Q: The target is the L-amino acid N-acyltransferase YncA from Actinomycetes: MSRPALRRARPADAPALAAVHHRSREAAMPWLPVLHTPVETEAWFGDVVLRSQVVTVAEEQGRVLGLSAVADGWLEQLYVDPDAQGRGLGRALLDAACAAHPDGLRLHVFTRNERARAFYEAAGFVLVGSGDGAATEEQEPDCTYAWPGASAQRR

The starting design is a 91-residue minibinder: MRRRIKIRDVFVSGLRFSIRYFPRYMRLLVWAEVDGKELVVLAVQVLPDGSVKSFSSRQVNPKIYRSLSDSDLDAIVSFVRNTDEIKRLIQ

Co-folded model of the target and the binder:
Amino acid sequence: MSRPALRRARPADAPALAAVHHRSREAAMPWLPVLHTPVETEAWFGDVVLRSQVVTVAEEQGRVLGLSAVADGWLEQLYVDPDAQGRGLGRALLDAACAAHPDGLRLHVFTRNERARAFYEAAGFVLVGSGDGAATEEQEPDCTYAWPGASAQRR
Amino acid sequence: MRRRIKIRDVFVSGLRFSIRYFPRYMRLLVWAEVDGKELVVLAVQVLPDGSVKSFSSRQVNPKIYRSLSDSDLDAIVSFVRNTDEIKRLIQ
């Protein structure tokens, strides 16, 4: 039986990453305005994200099922295709990101995304700030969470 | 520390636009009032070399076509591509 594997993203992944990004956000946050087309999102992955962030994909039989992206101590992206949810892929991607950043990680998550917040809290992330959403493209309130790192976690 | 967003209201061809730069995404969003609501009418990608690559939301939002002419949209695209003010905003 084939198992999903984690690997570094390649430039050719941009279309698949954009598709997972759009589908995952639509499923998790149907209340969130959609401001970018699939073409714009693909270009953003290809021109910016893949060139400036460390992107990991979860892949099974040549199909991208999920992604994470880290830059400068921030988990900027974490998404799993809706059809691949319930298989522990989100946690696998998160654990790999944390293992690669033992000094800690930070992230933003929309305040209304209660499932994502619970997911991060269960993984040891702690709420450290909130905002009115002015810094987001969607103008939607968000929270900042921090994972304090492997050593701090054990205390 | 994350860089803060930057906002600039401008008039182009007699129309008011709100330009907002989001450093986290390296993206400019241009907002205009359309049918009593503020909508994104242009999304502009800034590249690592400082150049801009624009996307017109008229291609995906037919509401924009009813409220702004093609020449209005072309004017704001040209403004974003060619003005030193925008270059300063994205720095």
């Amino acid at each position: 039986m084939s198992r999903p594997a984690l690997r570094r993203a390649r430039p050719a992944d941009a279309p698949a990453l954009a598709a997972v990004h759009h589908r995952s956000r639509e499923a998790a946050m149907p209340w969130l305005p959609v401001l970018h087309t699939p073409v714009e999102t693909e270009a953003w992955f290809g021109d910016v994200v893949l060139r400036s962030q460390v992107v990991t994909v979860a892949e099974e039989q040549g199909r991208v099922l999920g992604l994470s992206a880290v830059a400068d101590g921030w988990l900027e992206q974490l998404y799993v295709d809706p059809d691949a949810q319930g298989r522990g892929l989100g946690r696998a991607l998160l654990d790999a990101a944390c293992a690669a950043h033992p000094d800690g990680l930070r992230l933003h998550v929309f305040t209304r995304n209660e499932r994502a917040r619970a997911f991060y809290e269960a993984a040891g992330f702690v709420l450290v700030g909130s905002g009115d959403g002015a810094a987001t493209e969607e103008q939607e309130p968000d929270c900042t969470y921090a994972w304090p790192g492997a050593s701090a976690q054990r205390r | 520390m994350r860089r803060r967003i930057k906002i600039r209201d401008v008039f182009v061809s007699g129309l008011r636009f709100s330009i907002r730069y989001f450093p986290r995404y390296m993206r400019l969003l241009v907002w205009a009032e359309v049918d009593g609501k503020e909508l994104v009418v242009l999304a502009v990608q800034v590249l690592p070399d400082g150049s801009v690559k624009s996307f017109s939301s008229r291609q995906v939002n037919p509401k924009i076509y009813r409220s702004l002419s093609d020449s209005d949209l072309d004017a704001i695209v040209s403004f974003v591509r060619n003005t030193d003010e925008i270059k300063r905003l994205i720095q």

Where do they meet?

A: The binder's strands and loops cover a helical stretch of the target around Glu40, Trp44 and Asp47, its loops around His36 and Glu137, and its strand residues Glu76 and His108. Every structure and binding outcome here is computed, not measured. Swapped residues are the binder's, and the partners they touch are the target's.

Q: Phe22 rests against Ala135, Thr136 and Glu137, while Pro48 grazes Asp47. Would Phe22His with Pro48Lys give me a better binder?

A: No, a far worse one is predicted. No reliable pose emerges, so contacts cannot explain why.

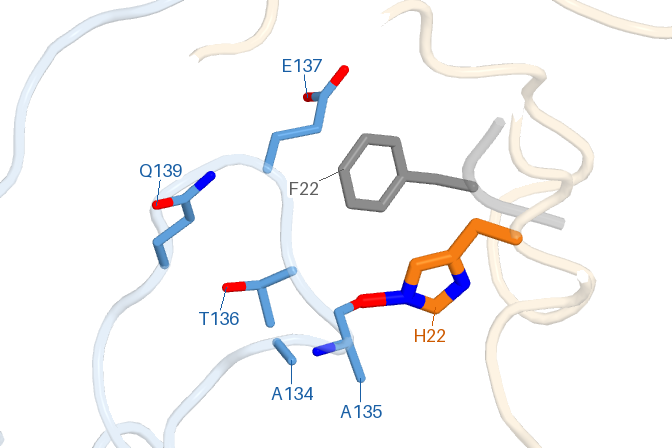
Phe22His near target Ala135, Thr136 and Glu137, with the old side chain gray, the new one orange and target residues blue. Only one of the repeated predictions is pictured each time, with dashes for its possible hydrogen bonds; a bond that most other predictions lack is treated as absent in the text.

Q: Binder Ala43 brushes His36 and Glu40, Gln45 touches Val48, and Phe55 meets Glu40 and the target's own Ala43. Does the Ala43Ser, Gln45Phe, Phe55Met variant bind more tightly?

A: No, predicted binding is much weaker. The binder has no convincing placement, and no single swap can be blamed.

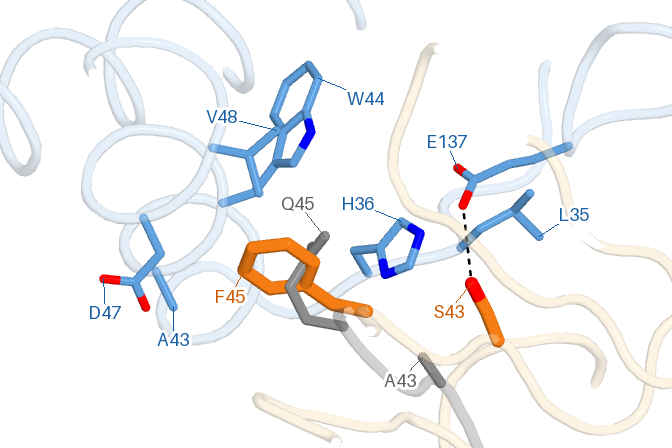
Gln45Phe and Ala43Ser near target His36, Trp44 and Val48.

Q: Trp31 skims Glu137 and Gln139, on the loop Phe22 touches, and Ser67 has no steady partner. What do Phe22Asn, Trp31Tyr and Ser67Lys do to affinity?

A: They sharply reduce it in the prediction. Tyr31 hydrogen-bonds to the Glu137 backbone, but Asn22 touches only Glu137, and binder Arg2 loses its hydrogen bond to His108. Losing the phenyl ring's broad packing may be the cost.

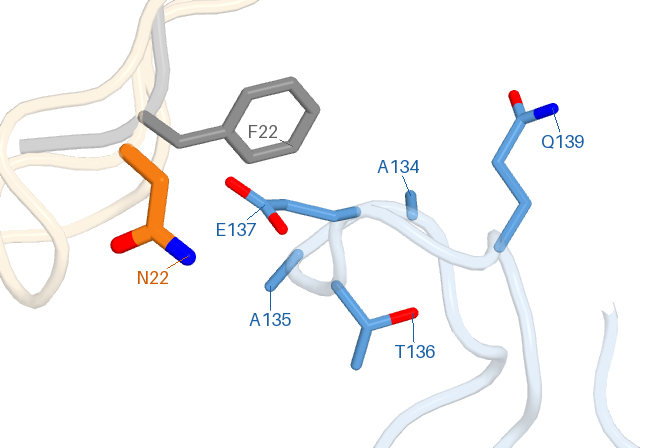
Phe22Asn near target Ala135, Thr136 and Glu137.

Q: Arg24 forms a salt bridge with Glu76 and leans on His108. Is Arg24Tyr, with Ala43Tyr beside His36 and Glu40, a downgrade?

A: Yes, a large predicted downgrade. Lost charge or crowding could be responsible, but without a dependable pose both are guesses.

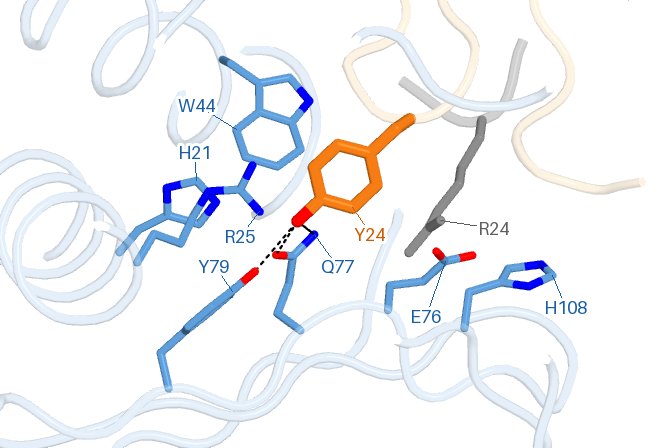
Arg24Tyr near target Glu76 and His108.

Q: Tyr25 touches Trp44 and Glu137, with a backbone hydrogen bond to Trp44. Where does Tyr25Lys land when joined by Trp31Tyr near Glu137 and Gln45Leu at Val48?

A: Above the start in predicted binding, so it becomes the working design. Lys25 keeps the Trp44 contacts, Tyr31 hydrogen-bonds to the Glu137 backbone, and Leu45 nestles against target Ala43, Trp44 and Val48. Leucine plausibly suits this nonpolar patch better than glutamine, though the swaps share the credit.

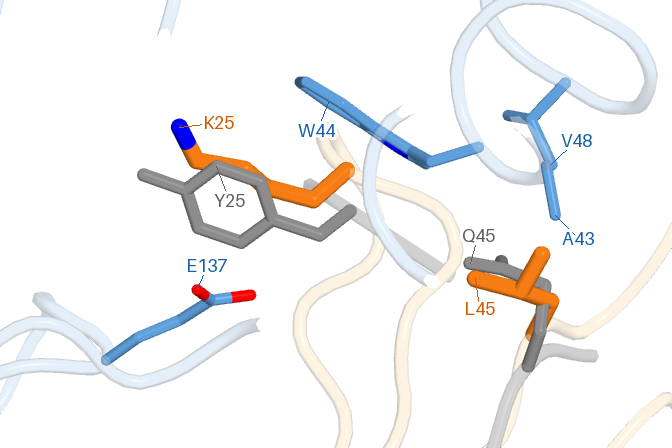
Tyr25Lys and Gln45Leu near target Ala43, Trp44 and Val48.

Q: Val60 sits against Leu35 and Thr37, and binder Ala43 still hardly reaches His36 and Glu40. Which way do Ala43Thr and Val60Leu shift affinity?

A: Upward, by the prediction, and both join the working design. Thr43 contacts and hydrogen-bonds to Glu40, while Leu60 adds His36. Binder Phe55 also gains Val39, and Gln59 gains Thr37. The slightly larger side chains probably fill out this part of the interface.

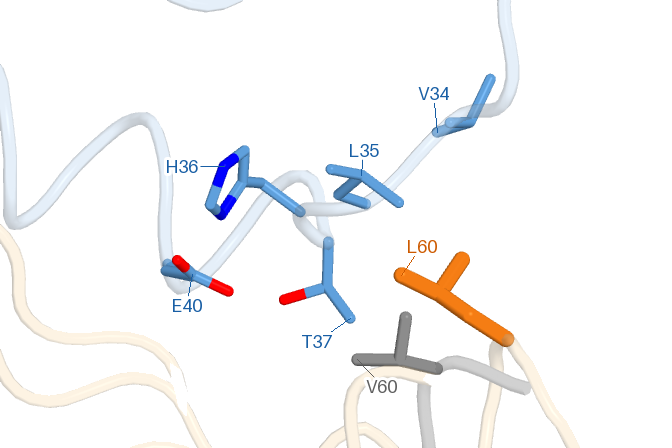
Val60Leu near target Leu35, His36 and Thr37.

Q: Arg4, Asn61 and Arg66 have no lasting target contacts. Would Arg4Met, Asn61Phe and Arg66Glu make a better binder?

A: No, an equivalent one is expected, so the working design stands. Met4 meets Ala135 as binder Ile5 leaves it, and Phe61 only grazes Val34 and Leu35. Binder Arg3 picks up His108, Ala135 and Asp142, to no evident benefit.

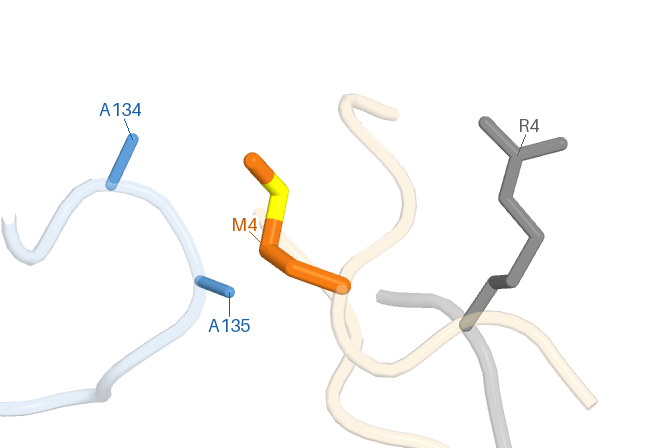
Arg4Met near target Ala134 and Ala135, with the old binder laid onto the new pose.

Q: Lys25 holds Trp44, Leu45 touches target Ala43 and Trp44, and Lys53 pairs with Asp47. Does the Lys25Leu, Leu45Glu, Lys53Asn variant bind more tightly?

A: No, modelled binding is far weaker, with no trustworthy pose. Putting a charge on the nonpolar patch and removing a salt bridge are both plausible causes.

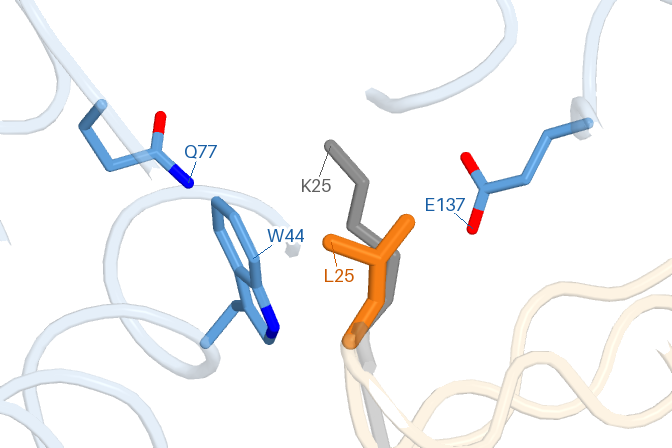
Lys25Leu near target Trp44 and Glu137, with the variant laid onto the earlier design's pose.

Q: Arg20 brushes Gln139. Arg27 lies against His36 and Trp44, hydrogen-bonds to His36 and forms a salt bridge with Glu137. What do Arg20Thr and Arg27Lys do to affinity?

A: They leave predicted affinity about the same and are not kept. Thr20 has no steady partner, while Lys27 preserves the hydrogen bond, salt bridge and Trp44 contact, apparently standing in for arginine.

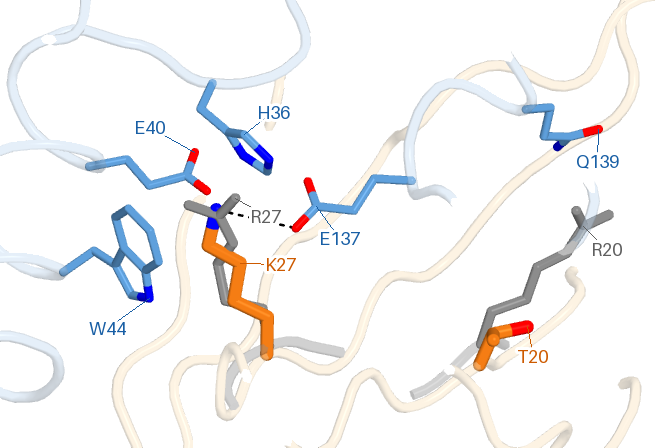
Arg27Lys and Arg20Thr near target His36, Trp44, Glu137 and Gln139.

Q: Is changing that same arginine through Arg27His a downgrade, alongside Ser57Lys at a serine that skims Leu35?

A: Yes, a predicted downgrade. His27 hydrogen-bonds to His36 and Glu137, and Lys57 finds no stable contact. The binder shifts, gaining hydrogen bonds to Glu40 and Leu35 but pulling its Leu47 and Lys53 off target Asp47, which may explain the loss.

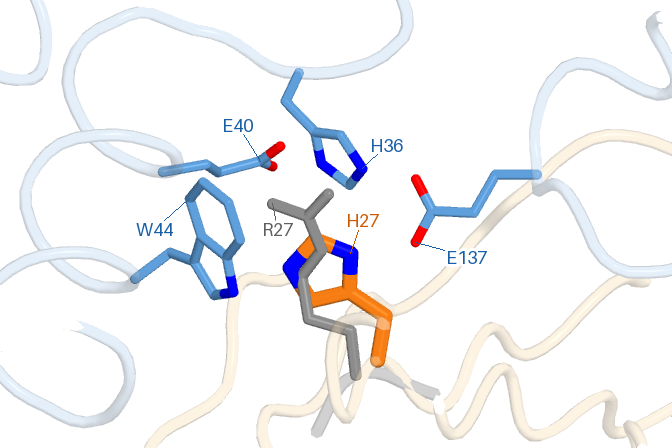
Arg27His near target His36, Trp44 and Glu137.

Q: Ile5 touches Ala135, and Leu60 spans Leu35, His36 and Thr37. Where does Ile5Leu with Leu60Val land?

A: Below the working design in computed binding. Leu5 retains Ala135, but Val60 misses His36, and the contacts that binder Phe55 and Gln59 gained earlier disappear. That suggests leucine's reach matters at position 60, although Ile5Leu could contribute.

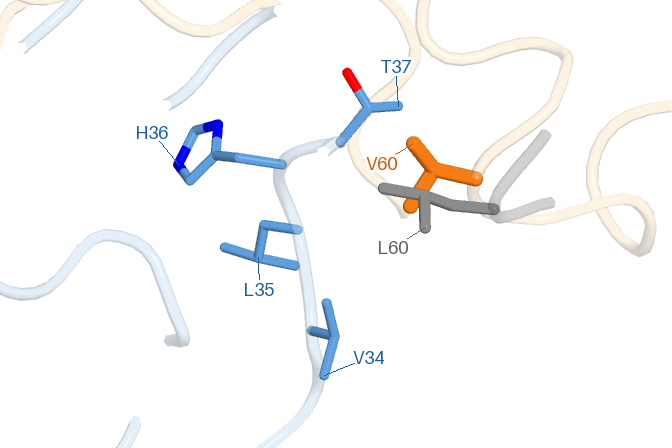
Leu60Val near target Leu35, His36 and Thr37.

Q: Tyr31 hydrogen-bonds to Glu137 and Thr43 to Glu40, while Val12 has no regular partner. Which way do Val12Leu, Tyr31Phe and Thr43Ser move affinity?

A: Neither way appreciably, in the prediction, so none is kept. Leu12 stays uninvolved, Phe31 loses the hydrogen bond, and Ser43 bonds to both His36 and Glu40. Either the tyrosine hydroxyl is dispensable or other changes compensate.

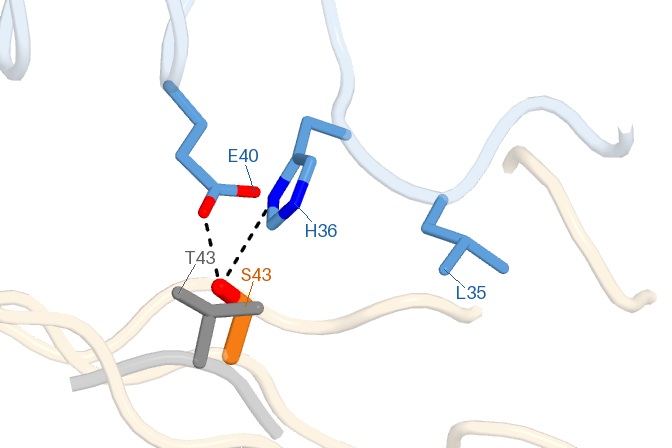
Thr43Ser near target Leu35, His36 and Glu40.

Q: Arg24 engages Glu76 and His108, and Gln59 rests on Thr37. Would Arg24His with Gln59Arg give me a better binder?

A: No, a predicted equivalent, and the working design stays. His24 only skims Gln53, Glu76 and Ala135, Arg59 has no steady contact, and binder Thr43 loses Glu40. The contacts do not explain why these losses cost so little.

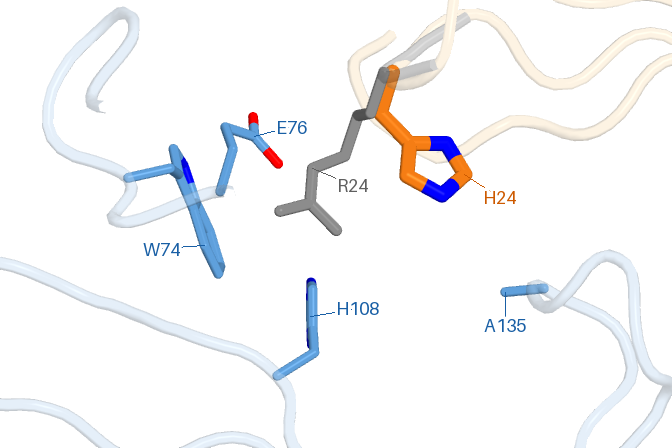
Arg24His near target Glu76, His108 and Ala135.

Q: Phe22 now lies against Thr136 and Glu137, and Val44 has no consistent partner. Does the Phe22Arg, Val44Phe variant bind more tightly?

A: No, binding is predicted to be much weaker. Arg22 scarcely reaches Thr136, Phe44 gains no partner, and the pose shifts, taking binder Lys25 off target Trp44. The missing ring at 22 is again a suspect, though added bulk at binder position 44 could also matter.

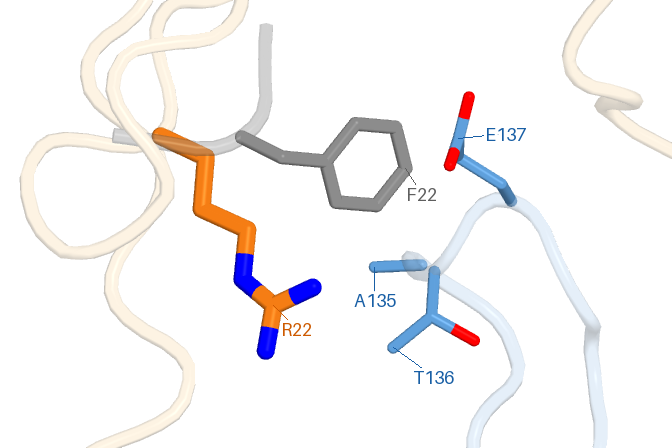
Phe22Arg near target Ala135, Thr136 and Glu137.

Q: Arg20 still grazes Gln139, and Arg27 holds His36, Trp44 and Glu137. Is Arg20Glu with Arg27Met a downgrade?

A: No, it is predicted to be a lateral move, and is not carried forward. Glu20 makes no lasting contact. Met27 gives up the hydrogen bond and salt bridge but still lies along His36 and Trp44, so a long, flexible chain may matter more than charge here. Binder Arg3's new contacts might also compensate.

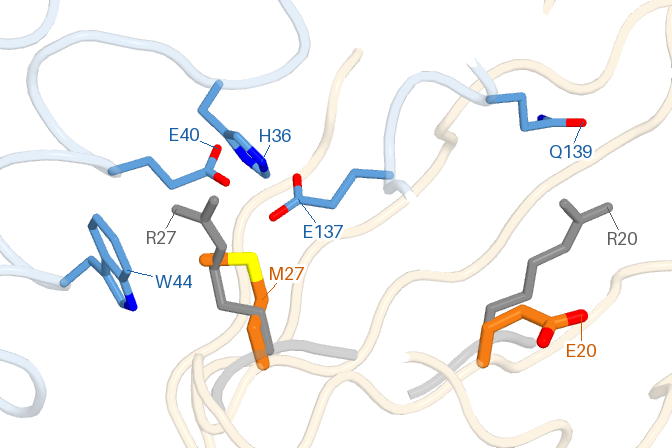
Arg27Met and Arg20Glu near target His36, Trp44, Glu137 and Gln139.

Q: Which design comes out best overall?

A: The one carrying Tyr25Lys, Trp31Tyr, Ala43Thr, Gln45Leu and Val60Leu, with a confidently modelled interface and better predicted binding than the start: MRRRIKIRDVFVSGLRFSIRYFPRKMRLLVYAEVDGKELVVLTVLVLPDGSVKSFSSRQLNPKIYRSLSDSDLDAIVSFVRNTDEIKRLIQ

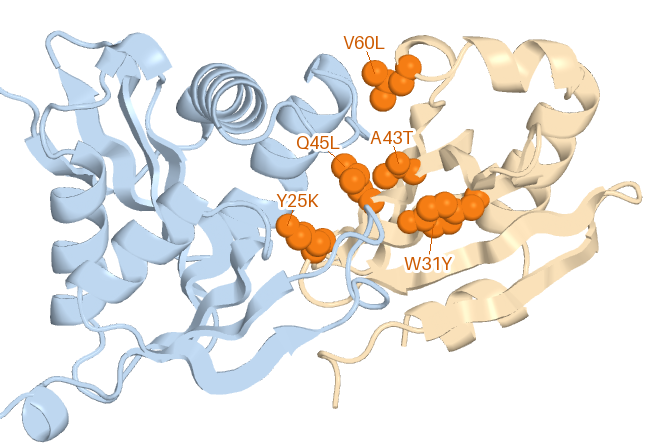
The final complex, with the target pale blue, the binder pale orange and side chains that differ from the start as orange spheres.

Q: What does this target want from a binder?

A: The predictions favor close packing, although grouped swaps make each assignment an inference. They favor Phe22 on the target's Glu137 loop, Leu45 against its Trp44 patch, and Leu60 across its Leu35 to Thr37. Binder position 43 suits a small hydroxyl side chain near Glu40, and position 27 a long, flexible one such as arginine, lysine or methionine. Position 31 accepts tyrosine or phenylalanine. The best design also keeps Lys25's backbone bond to target Trp44 and Lys53's salt bridge to target Asp47, whereas Arg24's salt bridge appears dispensable.

The predictions argue against polar replacements at binder position 22, histidine at 27, tyrosine at 43, and glutamate or phenylalanine at 45.